Nanobody design against a Flavobacteriaceae toxin

The target is a toxin from a Flavobacteriaceae bacterium, or possibly one domain of it: MKLKLSQKTLYDLEAIYSYGEDKFGSKQSYEYLKSINEHFKIILENPNIGRNRNEIKIGLHSFPHRSHIIFYRVFKENNRIVSVLHGSRDYVNFLKK

The starting nanobody, numbered sequentially along its chain, is: QVQLQESGGGLVQAGGSLRLSCAASGITYFFNNMAWYRQTPGKQRERIAIITPIGQIEYVDSVKGRFTISRDDAKNTMYLQMNSLIPEDTAVYYCNLVQIRGGRETDFWGRGTQVTVSS

The predicted pose of the binder on its target:
Amino acid sequence: MKLKLSQKTLYDLEAIYSYGEDKFGSKQSYEYLKSINEHFKIILENPNIGRNRNEIKIGLHSFPHRSHIIFYRVFKENNRIVSVLHGSRDYVNFLKK
Amino acid sequence: QVQLQESGGGLVQAGGSLRLSCAASGITYFFNNMAWYRQTPGKQRERIAIITPIGQIEYVDSVKGRFTISRDDAKNTMYLQMNSLIPEDTAVYYCNLVQIRGGRETDFWGRGTQVTVSS
Repeated sequence: MKLKLSQKTLYDLEAIYSYGEDKFGSKQSYEYLKSINEHFKIILENPNIGRNRNEIKIGLHSFPHRSHIIFYRVFKENNRIVSVLHGSRDYVNFLKK
Repeated sequence: QVQLQESGGGLVQAGGSLRLSCAASGITYFFNNMAWYRQTPGKQRERIAIITPIGQIEYVDSVKGRFTISRDDAKNTMYLQMNSLIPEDTAVYYCNLVQIRGGRETDFWGRGTQVTVSS
């Protein structure tokens, strides 16, 4: 089953890449982006690996990756990455929408 | 400036194989989609394969299982391996790169390479 990325997630990943490029260089930032994708693959294979976050939104899960948190929802036919946020953000209010 | 150059097109018998290459130069920002398009005379250009910035790959049904897109990041080159070619695959094939930056998309195109499949 394919893992779907939301438009919000695409923007999150671009922002992560751009920040990393500025701080660490293009090669290192690209490698970090690819490491995030490896975690997406793990989530696809085992959707229950992340923490259940029903207190924020029914069906929401979270899985940490270094300084970021991957948020995703589990559906019967596919999983959807909802966002990738820095762990220091107030993501509870942001994600309840 | 980003520049794309396709190569590897030509004439091939039905059932045969070709490998197209797209050499990219001037890339300084790597959050980009790369794709192959093709166009037959009188028809709109069709995207047939895409590889996303995170490495996800999609194909249109007409080429799935026969064509394989790949990317060699060390060489900044994208490839299209085309197997089991049929006359309907005859087209000009274009390399496409889309930079995604700050919510904007910027397209870059190669000049195209002709693929002709004879029966």

All structures and binding effects here come from computation, not from experiment.

Q: In the binder's CDR1, Y29 hydrogen-bonds to target E14 and S18 and rests against Y17 and E21, while F31 lies among target L10, L13, E14, Y17 and L33. What does Y29→H/F31→R do?

A: It is predicted to be very damaging, and the start remains the running best. No reliable binding position emerges. A charged arginine probably suits those leucines poorly, though the histidine may share the blame.

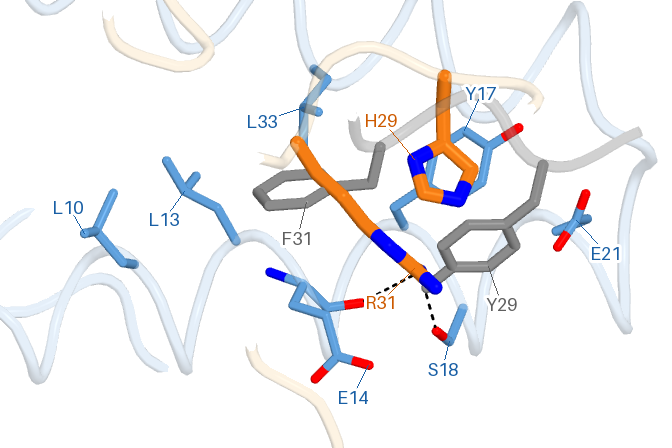
Y29→H/F31→R near target L10, L13, E14, Y17 and L33, with old side chains gray, new ones orange and target residues blue. Each close-up shows one of several predicted models, with close polar atoms joined by dashes; the description keeps to bonds found in a majority of the models.

Q: Binder F30 touches target Y17, S26 and Y30, with a backbone hydrogen bond to Y17. How does F30→Y fare?

A: It is predicted to be tolerated but brings no gain, so it is not kept. The contacts stay the same, and the added hydroxyl apparently finds no partner.

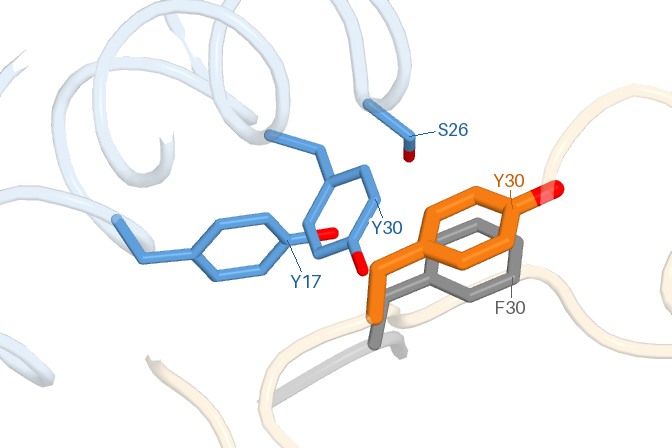
F30→Y beside target Y17, S26 and Y30.

Q: R101, in the binder's CDR3, only grazes target E14 and E21. Does R101→K matter?

A: The variant comes out level in the prediction and is set aside. Lysine keeps the positive charge and still grazes E14. Binder G102 loses its backbone hydrogen bond to E14, perhaps offset by new contacts such as binder E105 bonding to target Q7.

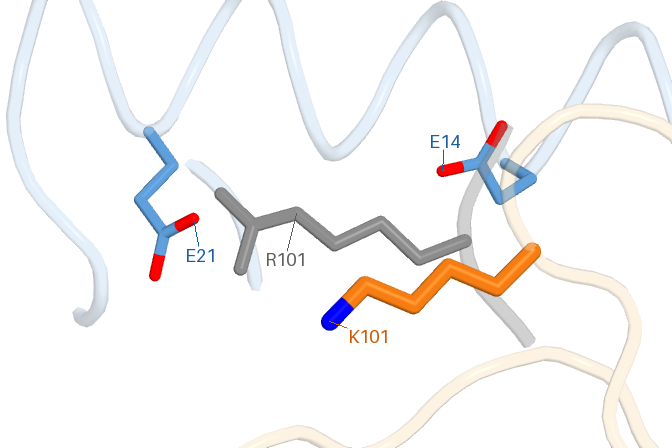
R101→K near target E14 and E21.

Q: Binder Y29 has hydrogen bonds to target E14 and S18 and ring contacts with Y17 and E21. What follows from Y29→D?

A: Predicted binding is about unchanged, and the running best stands. Aspartate makes no lasting contact, but the binder shifts, bringing its Q56 against target L5 and its I100 against Y11 and E14. These contacts may make up for the lost ring.

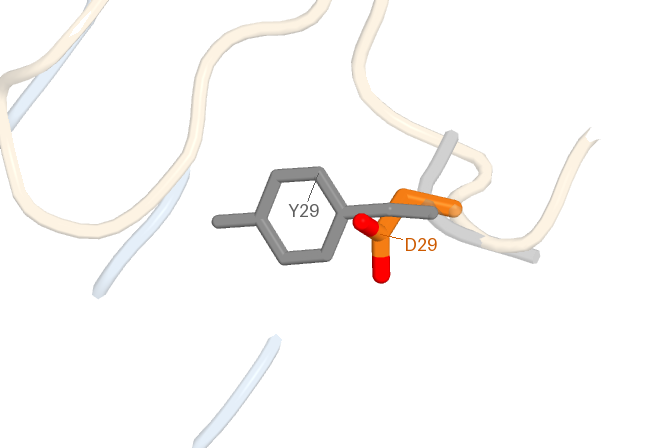
Y29→D, with no target residue close enough to be drawn.

Q: Y29→F/F31→L removes the binder hydroxyl near target E14 and S18 and shrinks the side chain among target L10, L13 and L33. What is the result?

A: The variant is predicted to bind more weakly and is dropped. Its placement is uncertain, so contacts offer no explanation. Since position 29 tolerated aspartate, the lost ring at 31 is the likelier cause, though it is not tested alone.

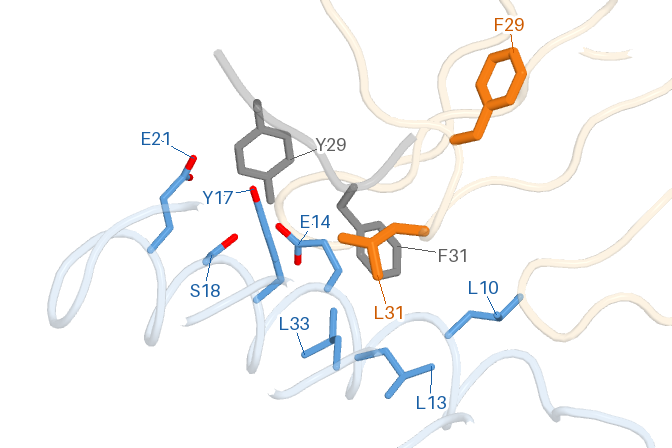
Y29→F/F31→L near target L10, L13, E14, S18 and L33.

Q: Binder F30 sits by target Y17, S26 and Y30, and binder G102 bonds to target E14 through its backbone. What about F30→W/G102→K?

A: The pair is expected to help and becomes the running best. Tryptophan lies along target Y30, L33, K34 and N37, and K102 retains the backbone bond. Binder I100 gains target Y11, and R101 forms a salt bridge with E21. Both a broader ring and positive charge near glutamates could contribute.

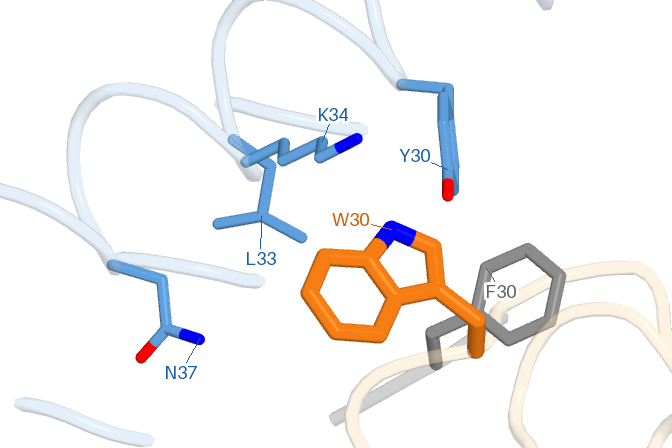
F30→W against target Y30, L33, K34 and N37.

Q: Binder I100 now touches target L10, Y11 and E14, and R101 forms salt bridges with E14 and E21. How does I100→H/R101→H compare?

A: It comes out far behind in the prediction, with no dependable placement, and is discarded. Histidine is more polar than isoleucine and, being mostly uncharged, a poor substitute for arginine beside glutamates. Either change could be responsible.

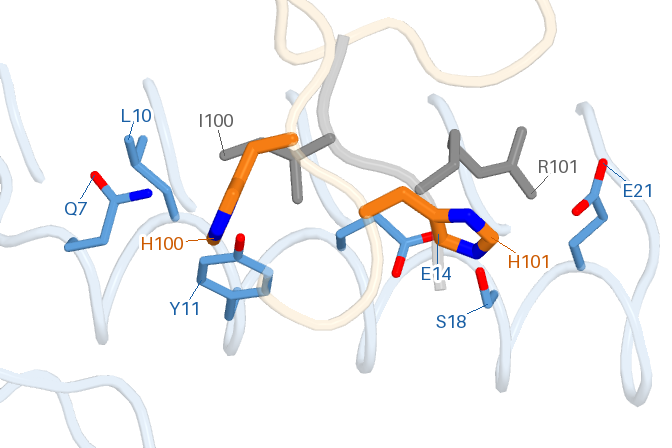
I100→H/R101→H near target L10, Y11, E14 and E21.

Q: In the running best, binder F31 nestles among target L5, L13, L33 and N37, while G103 skims Y11 and E14. What comes of F31→Y/G103→N?

A: Both mutations together are predicted to be tolerated, without gain, and neither is kept. Tyrosine preserves the ring contacts and adds a hydrogen bond to target N37, but binder I54 loses target L5. N103 only brushes Y11. The pocket seems to accept either ring.

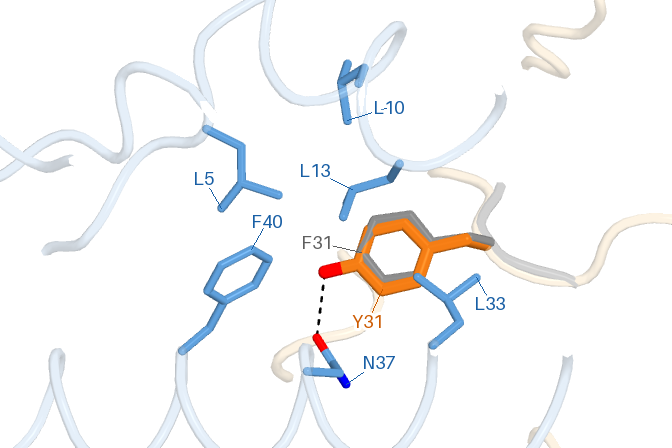
F31→Y among target L5, L10, L13, L33, N37 and F40.

Q: Binder F31 occupies that same pocket, and I54 in CDR2 meets target L3 and L5. What does F31→L/I54→T do?

A: This is expected to hurt and is not carried forward. Leucine holds on to target L13 and L33 but loses L5 and N37, while threonine touches L5 and F40. Smaller side chains probably cover this hydrophobic surface less fully, despite new contacts from binder Q56 and E105.

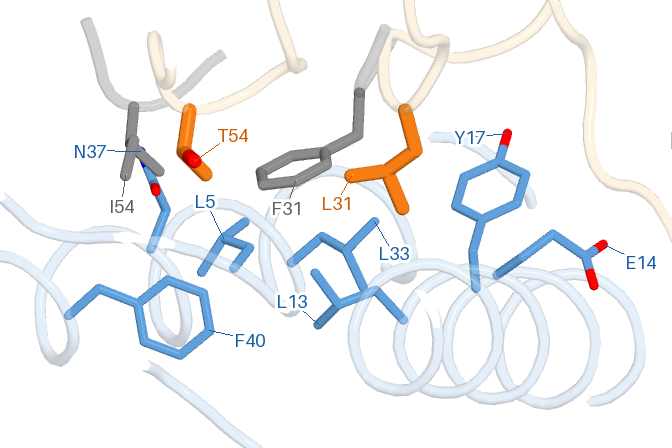
F31→L/I54→T near target L5, L13, L33, N37 and F40.

Q: P53, in the binder's CDR2, makes only faint contact with target N37. What happens with P53→S?

A: The variant is predicted to bind more weakly and is dropped. Serine gains a backbone hydrogen bond to N37, yet binder F31 loses target L5, I100 loses Y11, and R101 loses its bridge to E21. Proline's rigidity may help hold the binding loops in place.

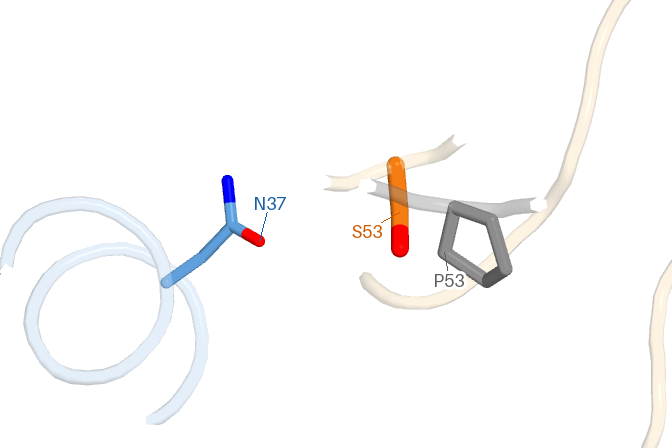
P53→S beside target N37.

Q: Binder T52 has no lasting contact with the target, and K102 has its backbone bond to target E14. How does T52→D/K102→G fare?

A: It is predicted to be strongly advantageous and becomes the running best. D52 makes no lasting contact either, and the restored glycine merely skims target Q7, L10, Y11 and E14. The gains lie elsewhere: binder I54 trades target L5 for K41 and L44, and Q56 also reaches L44. An indirect effect on how CDR2 sits is plausible, but this variant cannot separate the two mutations.

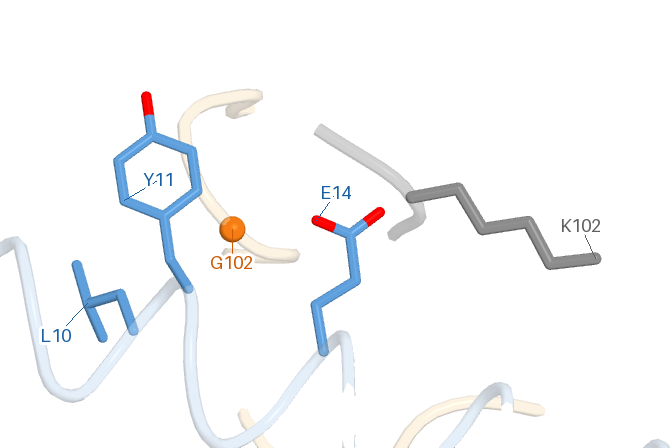
K102→G near target L10, Y11 and E14.

Q: Binder W30 lies along target Y30, L33, K34 and N37, and P53 now has a backbone hydrogen bond to N37. What is the effect of W30→K/P53→A?

A: It is expected to hurt badly and is rejected. The binder shifts, with lysine against target Y17 and Y30, alanine away from N37, and binder F31 drawn toward E14 and Y17. Losing the ring and losing the rigid proline could each unsettle the fit.

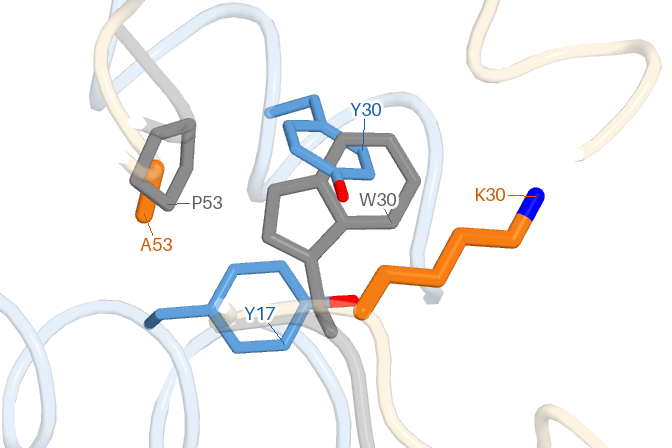
W30→K/P53→A near target Y17 and Y30.

Q: Binder I27 lightly brushes target Y30, while W30 covers the stretch from target Y30 to N37. What about I27→D/W30→T?

A: This variant falls far behind in the prediction and is not kept. The binder moves, D27 has no lasting partner, and T30 hydrogen-bonds to target Y17, while binder T28 loses its backbone bond there. Threonine is probably too small to replace the ring, though aspartate may also cost something.

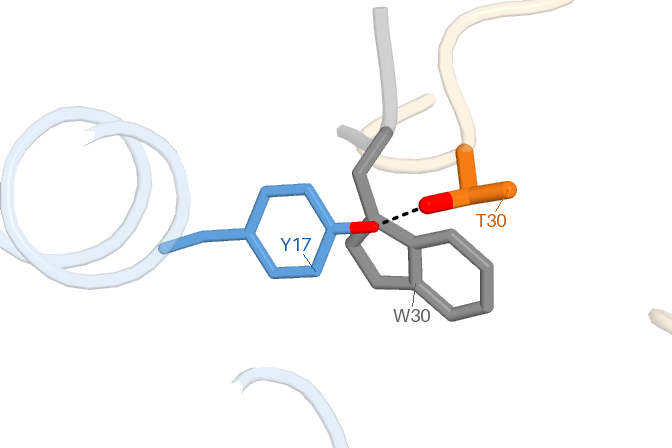
W30→T beside target Y17.

Q: Binder F31 is now surrounded by target L5, L13, L33, N37 and F40, and P53 bonds to N37 through its backbone. What does F31→N/P53→E bring?

A: The pair is predicted to be severely damaging and is discarded. The binder has no reliable position. A small polar amide in a mostly hydrophobic pocket is a likely problem, as is losing the proline.

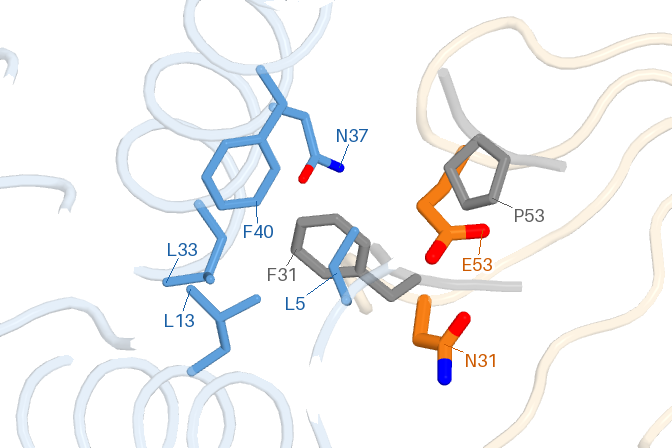
F31→N/P53→E near target L5, L13, L33, N37 and F40.

Q: Binder W30 contacts target Y30, L33, K34 and N37. What happens when W30→F restores the original residue?

A: The variant is predicted to bind more tightly and becomes the running best. Phenylalanine touches the same target residues, so the contacts do not explain the gain. The smaller ring may simply fit more comfortably.

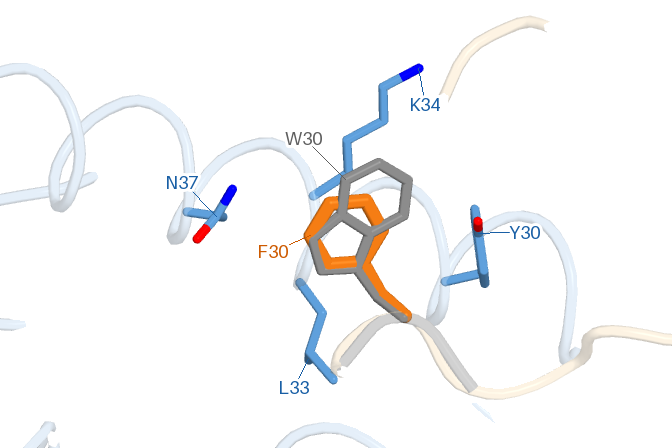
W30→F against target Y30, L33, K34 and N37.

Q: Binder P53 has its backbone bond to target N37, and G102 skims Q7, L10, Y11 and E14. How does P53→D/G102→P compare?

A: It comes out far behind in the prediction and is dropped. D53 keeps the bond, and P102 presses on target L10, Y11 and E14, but binder F31 loses target L5. Loosening CDR2 or stiffening CDR3 may outweigh the added contact.

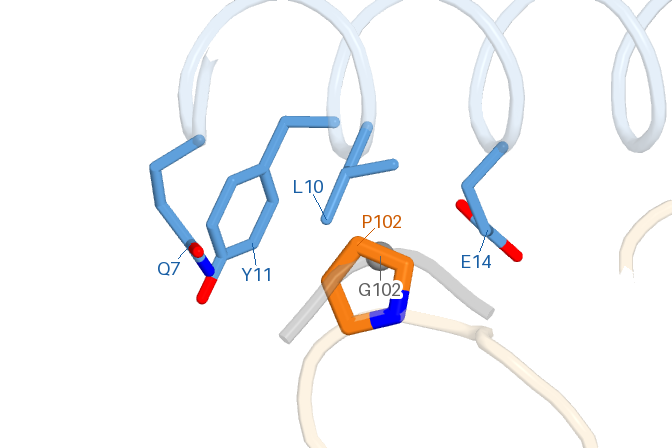
G102→P near target Q7, L10, Y11 and E14.

Q: Binder I27 now rests against target Y30. What does I27→F do?

A: It is expected to hurt and is not kept. Phenylalanine touches the same tyrosine, so the contacts leave the loss unexplained. Its bulk may sit awkwardly in the loop.

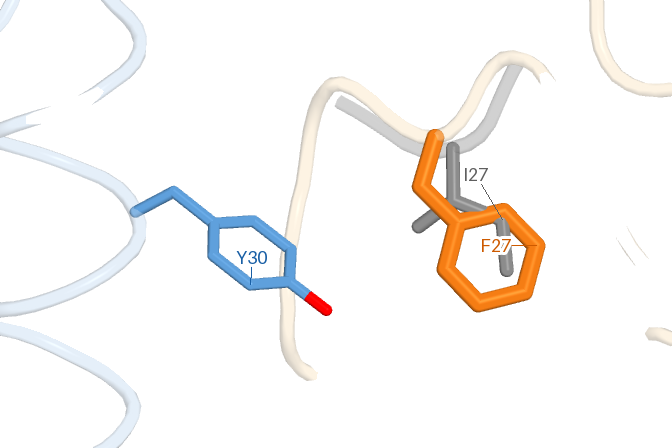
I27→F beside target Y30.

The overall best is the variant made by W30→F: QVQLQESGGGLVQAGGSLRLSCAASGITYFFNNMAWYRQTPGKQRERIAIIDPIGQIEYVDSVKGRFTISRDDAKNTMYLQMNSLIPEDTAVYYCNLVQIRGGRETDFWGRGTQVTVSS

It comes out far ahead of the start in the prediction, with a confidently modelled interface. Because positions 30 and 102 have reverted, it differs from the start only by T52→D. That comparison isolates the aspartate, which has no lasting target contact and so presumably acts through the shape or placement of the loops.

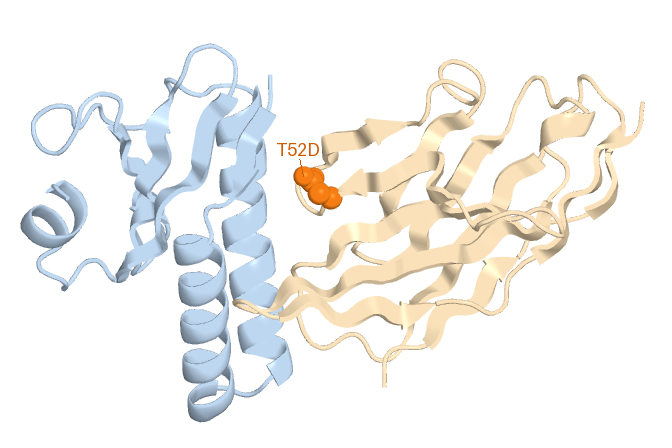
The final complex, with the target pale blue, the binder pale orange and the side chain that differs from the start as orange spheres.

The predictions favor aromatic rings in CDR1 against the target's helices. Binder F31 fills the pocket of target L5, L13, L33, N37 and F40, where tyrosine was tolerated in an earlier design. Binder F30 lies along target Y30, L33, K34 and N37, and I27 and Y29 add contacts alongside, though Y29 was replaceable at the start.

In CDR2 they favor D52, a rigid P53, and a hydrophobic I54 against target L3, F40, K41 and L44, with binder Q56 bonding to the backbone of target L3 and E58 pairing with target K2. In CDR3 they favor a hydrophobic I100 on target L10 and a positive residue at 101 beside target E14. They argue against replacing P53 or putting phenylalanine at 27 and, on the evidence of paired mutations, against non-aromatic residues at 30 or 31 and histidines at 100 and 101.